Biochemist: An arginine on one of the target's helices stands out at this site, with the nanobody's CDR3 gathered around it. The target is a Cro/CI family transcriptional regulator from Betaproteobacteria.

Its sequence is: MVRSHLVELMRRHYLKATELARLANVNRSTVAALTRDRATRVDLSALERICTVLGCGLGDLLEIVPDEPRQNDNPPTARAT

The starting nanobody is: QVKLQQSGGGLVQPGGSLRLSCAASESISNFNAVGWYRQAPGNQRELVATIFNREYIFYADSVKGRFTISRDNAKNTVYLQMNNLEPGDTAVYYCNLDKTGSIHYYLNYWGQGTQVTVSS

The two are predicted to dock like this:
């Protein structure tokens, strides 16, 4: 699955979704979809503007991760320990 | 590696002004976020003002209109002009310079902290 790190990036800089949307000149719904990991399609220019404001690369914003039902990134524990 | 030297601060009366400085040992234009945070005793650290990617300026609601962040690239220095200071502004102020937005690895640097005390 593709995970968005936008929530983490906003928290790191103490930015609210409405403030980021204004700074990057993107729709509030685009920011909301990215913070909820529910986006299946995203305008590439919106991604570019968000990354430009935050000073990050696209790979810092989006990451391909294994499918995981849990809310944390802890290693799977089923068999290791 | 990157060294940050803060100066300014001190004790002022309510309504007074102070200017904080944060001098870096390398070019501040290499950082994608430069800004000021503060921490009062018993509270969590909070953002005061940040310049994102050289031009996108953010201020916390509590300081907007009273504080001004600026930078001088020739001197590798970030400033915080604080006007109309209130007792609630009493805190240790830290500058922070941040090179990355990655959640897995951060290259950021903190100044040593500067006490600002607004007498009640």

How do they meet?

Structural biologist: That arginine is R12. Nearby, CDR1 reaches target G55, CDR2 covers a patch including target L15 and V53, and the framework rests on target Y14. Numbering is sequential along each chain, not by an antibody scheme. None of these binders has been made or assayed; structures and binding effects alike are predictions.

Biochemist: What does the replacement Y106G do?

Structural biologist: Binder Y106, in CDR3, lies against target R12. With glycine, predicted binding is greatly reduced, and no reliable pose emerges. Losing the side chain probably uncovers the arginine and may loosen the loop.

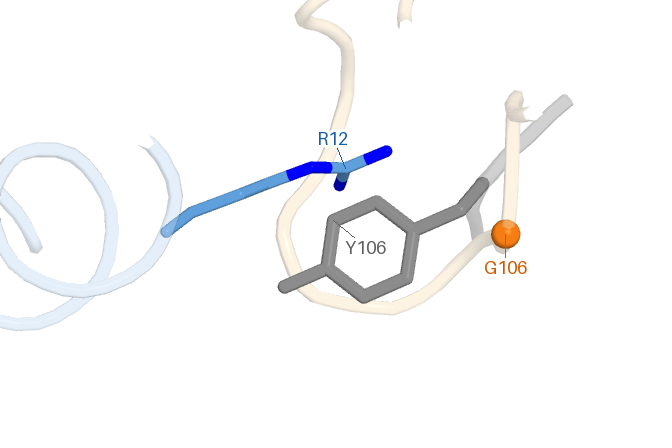
Y106G beside target R12, with the old side chain in gray, the new residue in orange and the target in blue. Throughout, dashed lines are the polar contacts of just the one model drawn; the text counts only contacts that most of the models share.

Biochemist: And S102D, in the same loop?

Structural biologist: The serine's backbone hydrogen-bonds to target R12. Predicted binding is unchanged. The aspartate only grazes target D60, while binder I103 gains packing there, perhaps offsetting the lost bond.

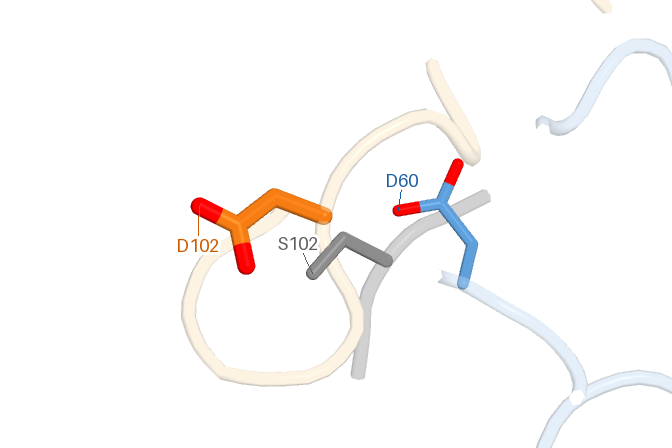
S102D with target D60.

Biochemist: What about D98Y?

Structural biologist: This CDR3 aspartate forms a salt bridge with target R12. Replacing it leaves predicted binding about the same. The tyrosine hydrogen-bonds to R12 and lies against it and target H13, and new backbone hydrogen bonds appear elsewhere. These contacts seem able to stand in for the charge pair.

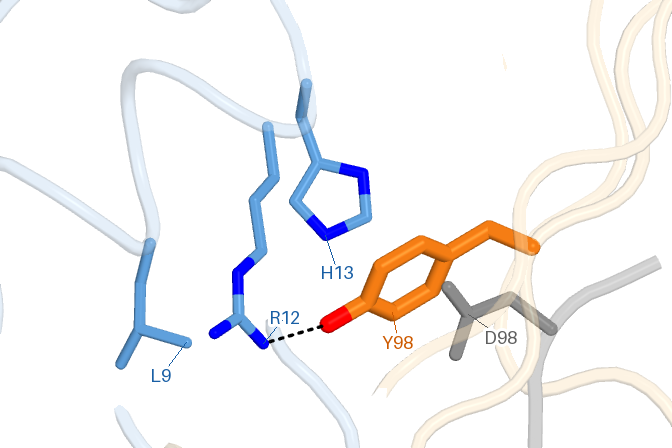
D98Y with target L9, R12 and H13.

Biochemist: How does Y56F fare?

Structural biologist: Binder Y56, in CDR2, rests on target V53. Removing its hydroxyl is predicted to strengthen binding, and this becomes the current lead. The phenylalanine contacts both T52 and V53 on the target helix, which suggests that a wholly nonpolar ring suits this patch.

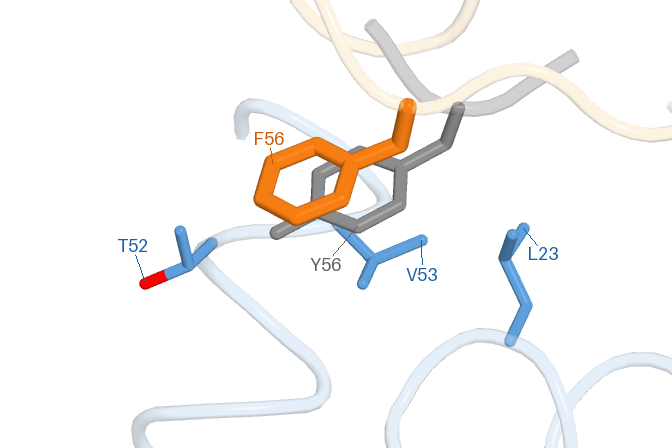
Y56F with target L23, T52 and V53.

Biochemist: On that background, what does N32L do?

Structural biologist: This CDR1 asparagine hydrogen-bonds to the backbone of target G55. Predicted binding is sharply reduced, and the complex cannot be placed with confidence. Leucine is similar in size, but its side chain cannot hydrogen-bond, so it is probably a poor partner for exposed backbone.

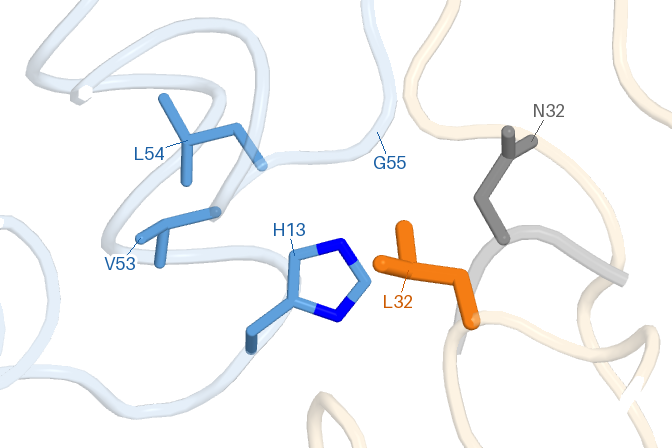
N32L with target H13, V53, L54 and G55.

Biochemist: And Y106R?

Structural biologist: Again the ring against target R12 is replaced, and predicted binding is essentially unchanged. Despite the like charges, the new arginine packs along R12 and hydrogen-bonds to its backbone, though binder D98 loses its salt bridge and binder N32 its hydrogen bond. Set beside glycine, this suggests that a large side chain matters here more than aromaticity.

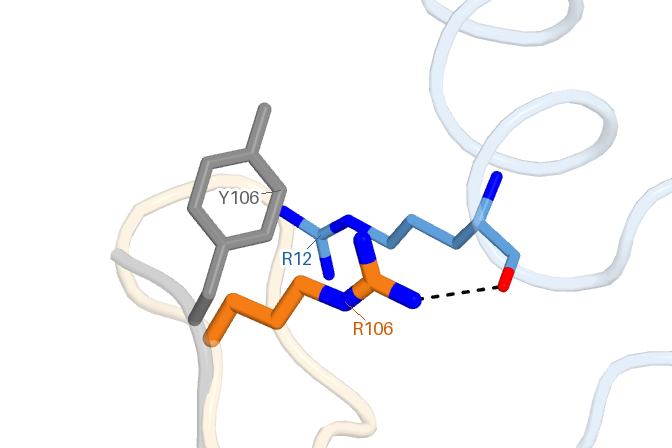
Y106R with target R12.

Biochemist: What happens with F58Y/S102Y/I103E together?

Structural biologist: In CDR2, F58 contacts target L15, E19 and L23. In CDR3, the S102 backbone bonds to target R12, and I103 sits against target H5, E8 and L9. The combination is predicted to weaken binding. Y58 adds a hydrogen bond to E19 but leaves L15, while Y102 and E103 merely brush target D60. Trading isoleucine's packing for a carboxylate near an aspartate may be costly, but this trial cannot assign the blame.

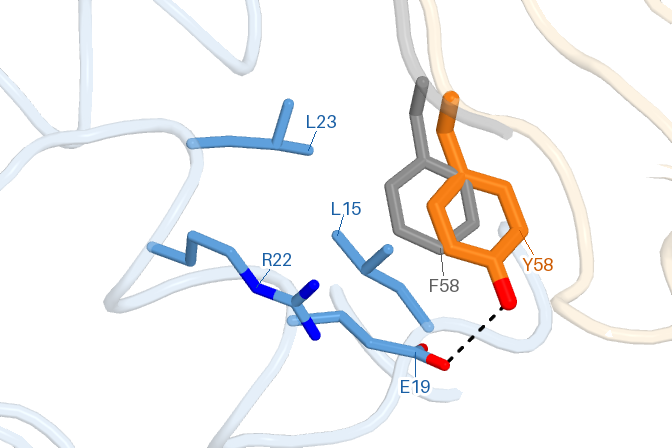
F58Y with target L15, E19, R22 and L23.

Biochemist: What about F58A alone?

Structural biologist: That removes the ring lying on target L15, E19 and L23. Predicted binding is improved, so F58A joins Y56F in the current lead. Alanine hardly reaches those residues, but the backbone of binder I57 now bonds to target R22, and framework K64 forms a salt bridge with E19. The smaller side chain plausibly lets its neighbors approach this charged helix.

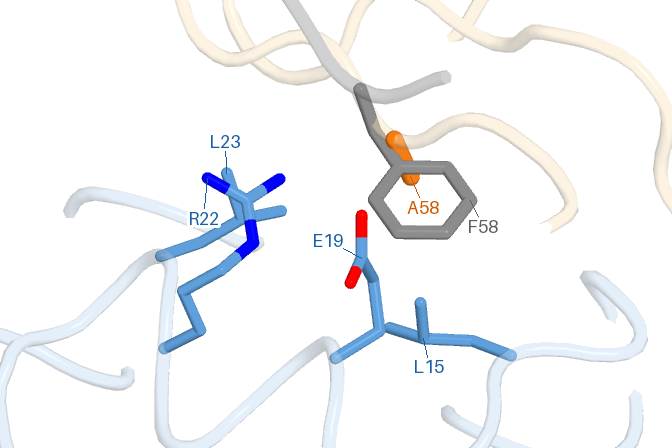
F58A with target L15, E19, R22 and L23.

Biochemist: What does G101P do in CDR3?

Structural biologist: The glycine makes only glancing contact with target D60. Proline is predicted to strengthen binding and is carried forward. Its ring settles against target C56, and binder I103 regains contact with target L9, lost with F58A. Proline probably supplies packing surface while restraining the loop.

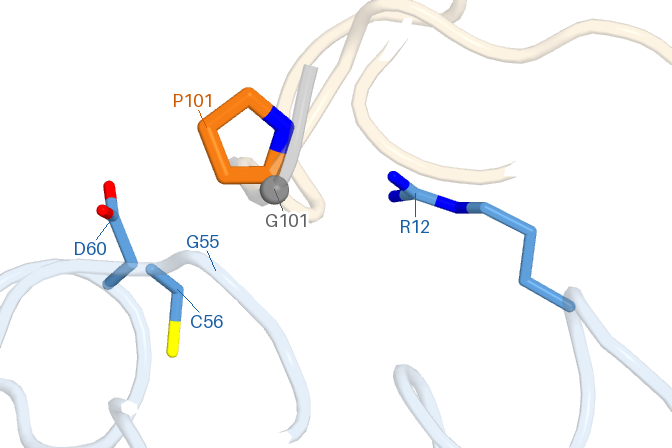
G101P with target R12, G55, C56 and D60.

Biochemist: And F52V in CDR2?

Structural biologist: Binder F52 spans target H13, L15 and V53. With valine, predicted binding is greatly reduced, leaving no dependable pose to inspect. Valine is hydrophobic too, but presumably too short to bridge those residues.

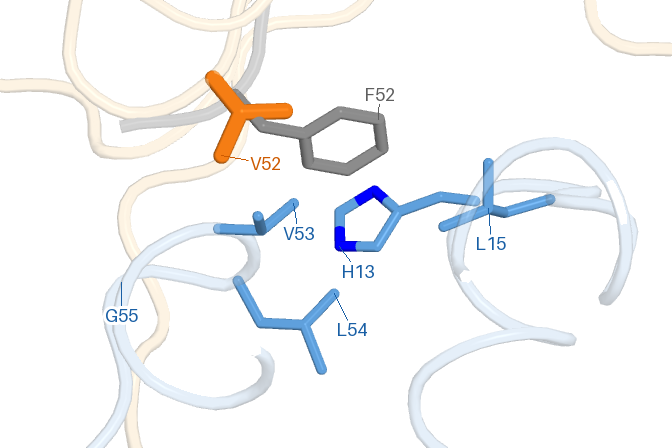
F52V overlaid on the earlier design's pose, with target H13, L15, V53, L54 and G55.

Biochemist: Does the charge reversal E55R matter?

Structural biologist: This CDR2 glutamate has no consistent contact with the target. Predicted binding stays about level. The arginine only skims target T52, so the position appears too peripheral for its charge to count.

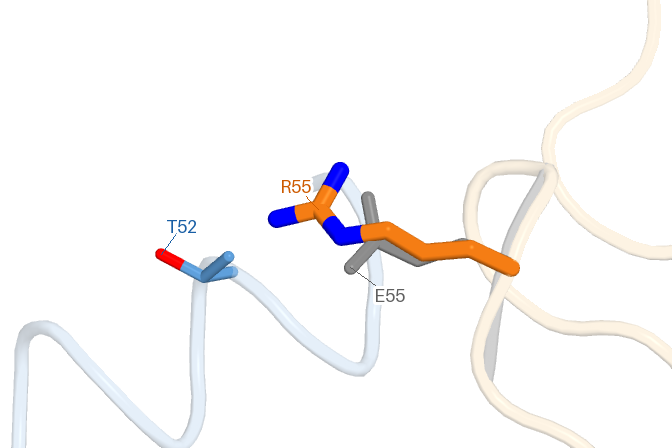
E55R with target T52.

Biochemist: And N108S?

Structural biologist: Binder N108, in CDR3, also lacks a steady partner on the target. There is no appreciable change in predicted binding. Serine finds no partner either, which likely explains why.

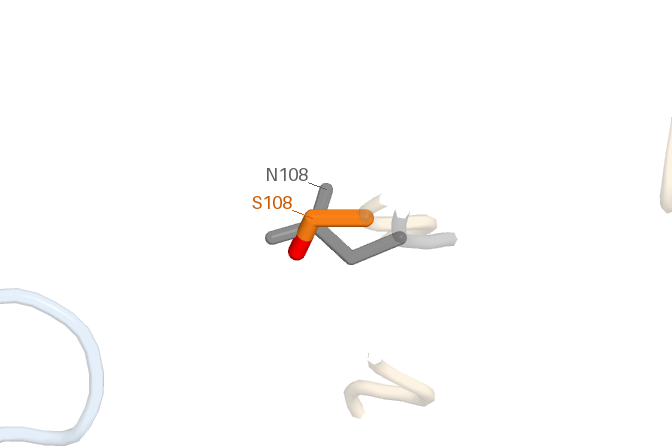
N108S, with no target residue close enough to draw.

Biochemist: How does A33Y/F56L/I103Y fare?

Structural biologist: A33, in CDR1, just reaches target H13. Binder F56 lies on target L23, T52 and V53, and binder I103 on target H5 and L9. Together the replacements are predicted to weaken binding severely, and no trustworthy pose results. The tyrosines might crowd the interface, or leucine might cover less than the ring, but their effects cannot be separated.

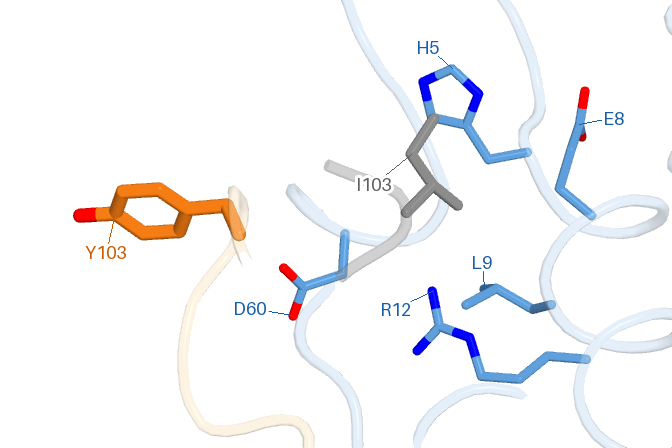
I103Y overlaid on the earlier design's pose, with target H5, E8, L9, R12 and D60.

Biochemist: What about I57Y/K99T/T100S?

Structural biologist: I57 in CDR2 and T100 in CDR3 bond through their backbones to target R22 and R12, respectively, while binder K99 has no lasting target contact. Predicted binding is improved, and all three enter the current lead. Both backbone bonds persist, and T99 remains unengaged. Binder P101 gains packing against target G55, while binder N32, F56 and A58 each lose some. These contacts don't explain the gain, and no single replacement can take the credit.

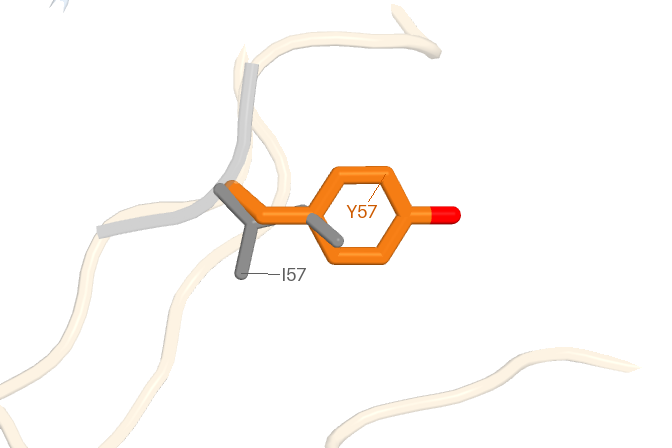
I57Y, with no target residue near enough to show.

Biochemist: What does N32M do?

Structural biologist: In the current lead, the asparagine hydrogen-bonds to the backbone of target L54. With methionine, predicted binding is reduced. It makes only faint contact with target R12, H13, L54 and G55, while binder S100 loses its bond to R12 and P101 loses its packing. As with leucine, a nonpolar side chain seems ill suited here, and it may also displace CDR3.

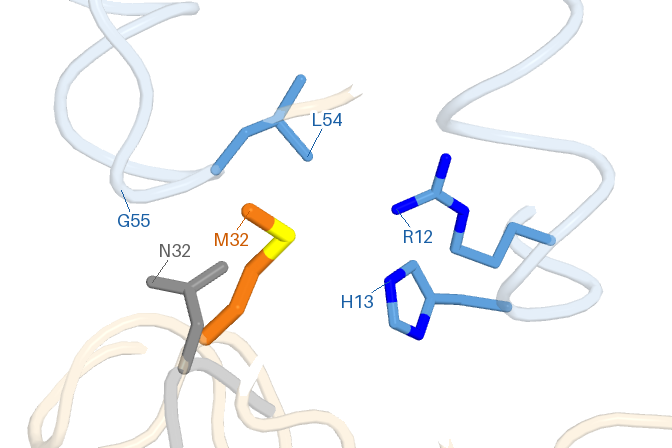
N32M with target R12, H13, L54 and G55.

Biochemist: And P101Y?

Structural biologist: The proline sits against target G55 and C56. Tyrosine is predicted to weaken binding. It keeps the contact with C56 but not G55. Since proline outperforms both glycine and tyrosine, its compact ring and constrained backbone probably matter more than bulk.

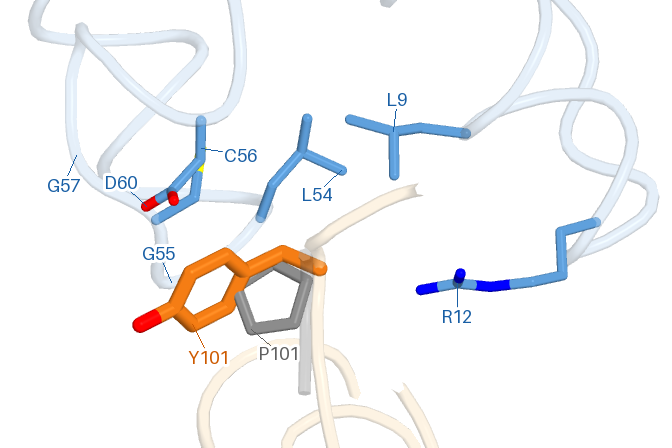
P101Y with target residues including R12, G55, C56 and D60.

Biochemist: What happens with Y57E?

Structural biologist: Binder Y57 bonds through its backbone to target R22. Predicted binding is unchanged, so the tyrosine stays. Glutamate keeps that bond, as isoleucine and tyrosine do, suggesting that the main chain does the work here.

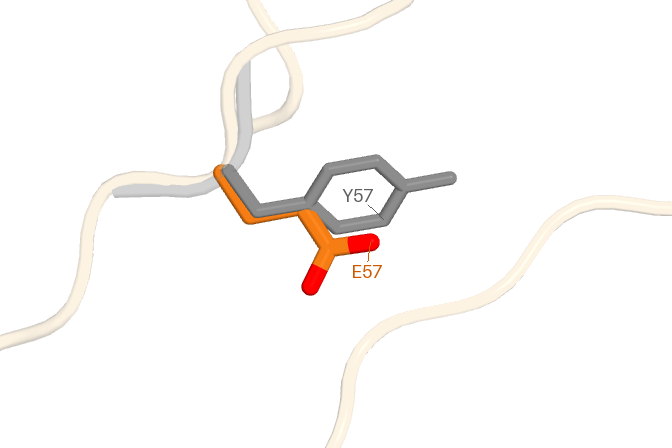
Y57E, with no target residue close enough to draw.

Biochemist: Which design comes out best overall?

Structural biologist: The one carrying Y56F/I57Y/F58A/K99T/T100S/G101P. Its predicted binding is greatly improved over the start, and its interface is modelled with confidence.

Its sequence is: QVKLQQSGGGLVQPGGSLRLSCAASESISNFNAVGWYRQAPGNQRELVATIFNREFYAYADSVKGRFTISRDNAKNTVYLQMNNLEPGDTAVYYCNLDTSPSIHYYLNYWGQGTQVTVSS

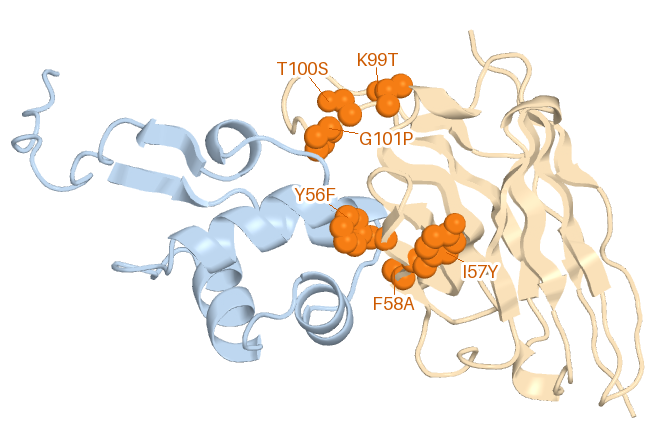
The whole final complex, with the target in pale blue, the binder in pale orange and side chains that differ from the start as orange spheres.

Biochemist: So what does this target want from a binder?

Structural biologist: The predictions favor phenylalanines at binder positions 52 and 56, covering target H13, L15, T52 and V53. They favor a small residue at 58, which apparently lets the backbone at 57 and binder K64 reach target R22 and E19. Along target L54 to C56, they prefer a polar asparagine at binder 32 and a compact proline at 101.

Around target R12, they favor backbone hydrogen bonds from CDR3 and a large side chain at binder 106, either tyrosine or arginine, while the D98 salt bridge is replaceable. Binder I103 covers target H5 and L9, and the framework surrounds target Y14, though no trial isolates either contribution. Binder positions 55, 57 and 108 tolerate the replacements tried.

The predictions argue against glycine at binder 106, shrinking 52 to valine, a bulky tyrosine at 101, and nonpolar side chains at 32, where the target offers its backbone.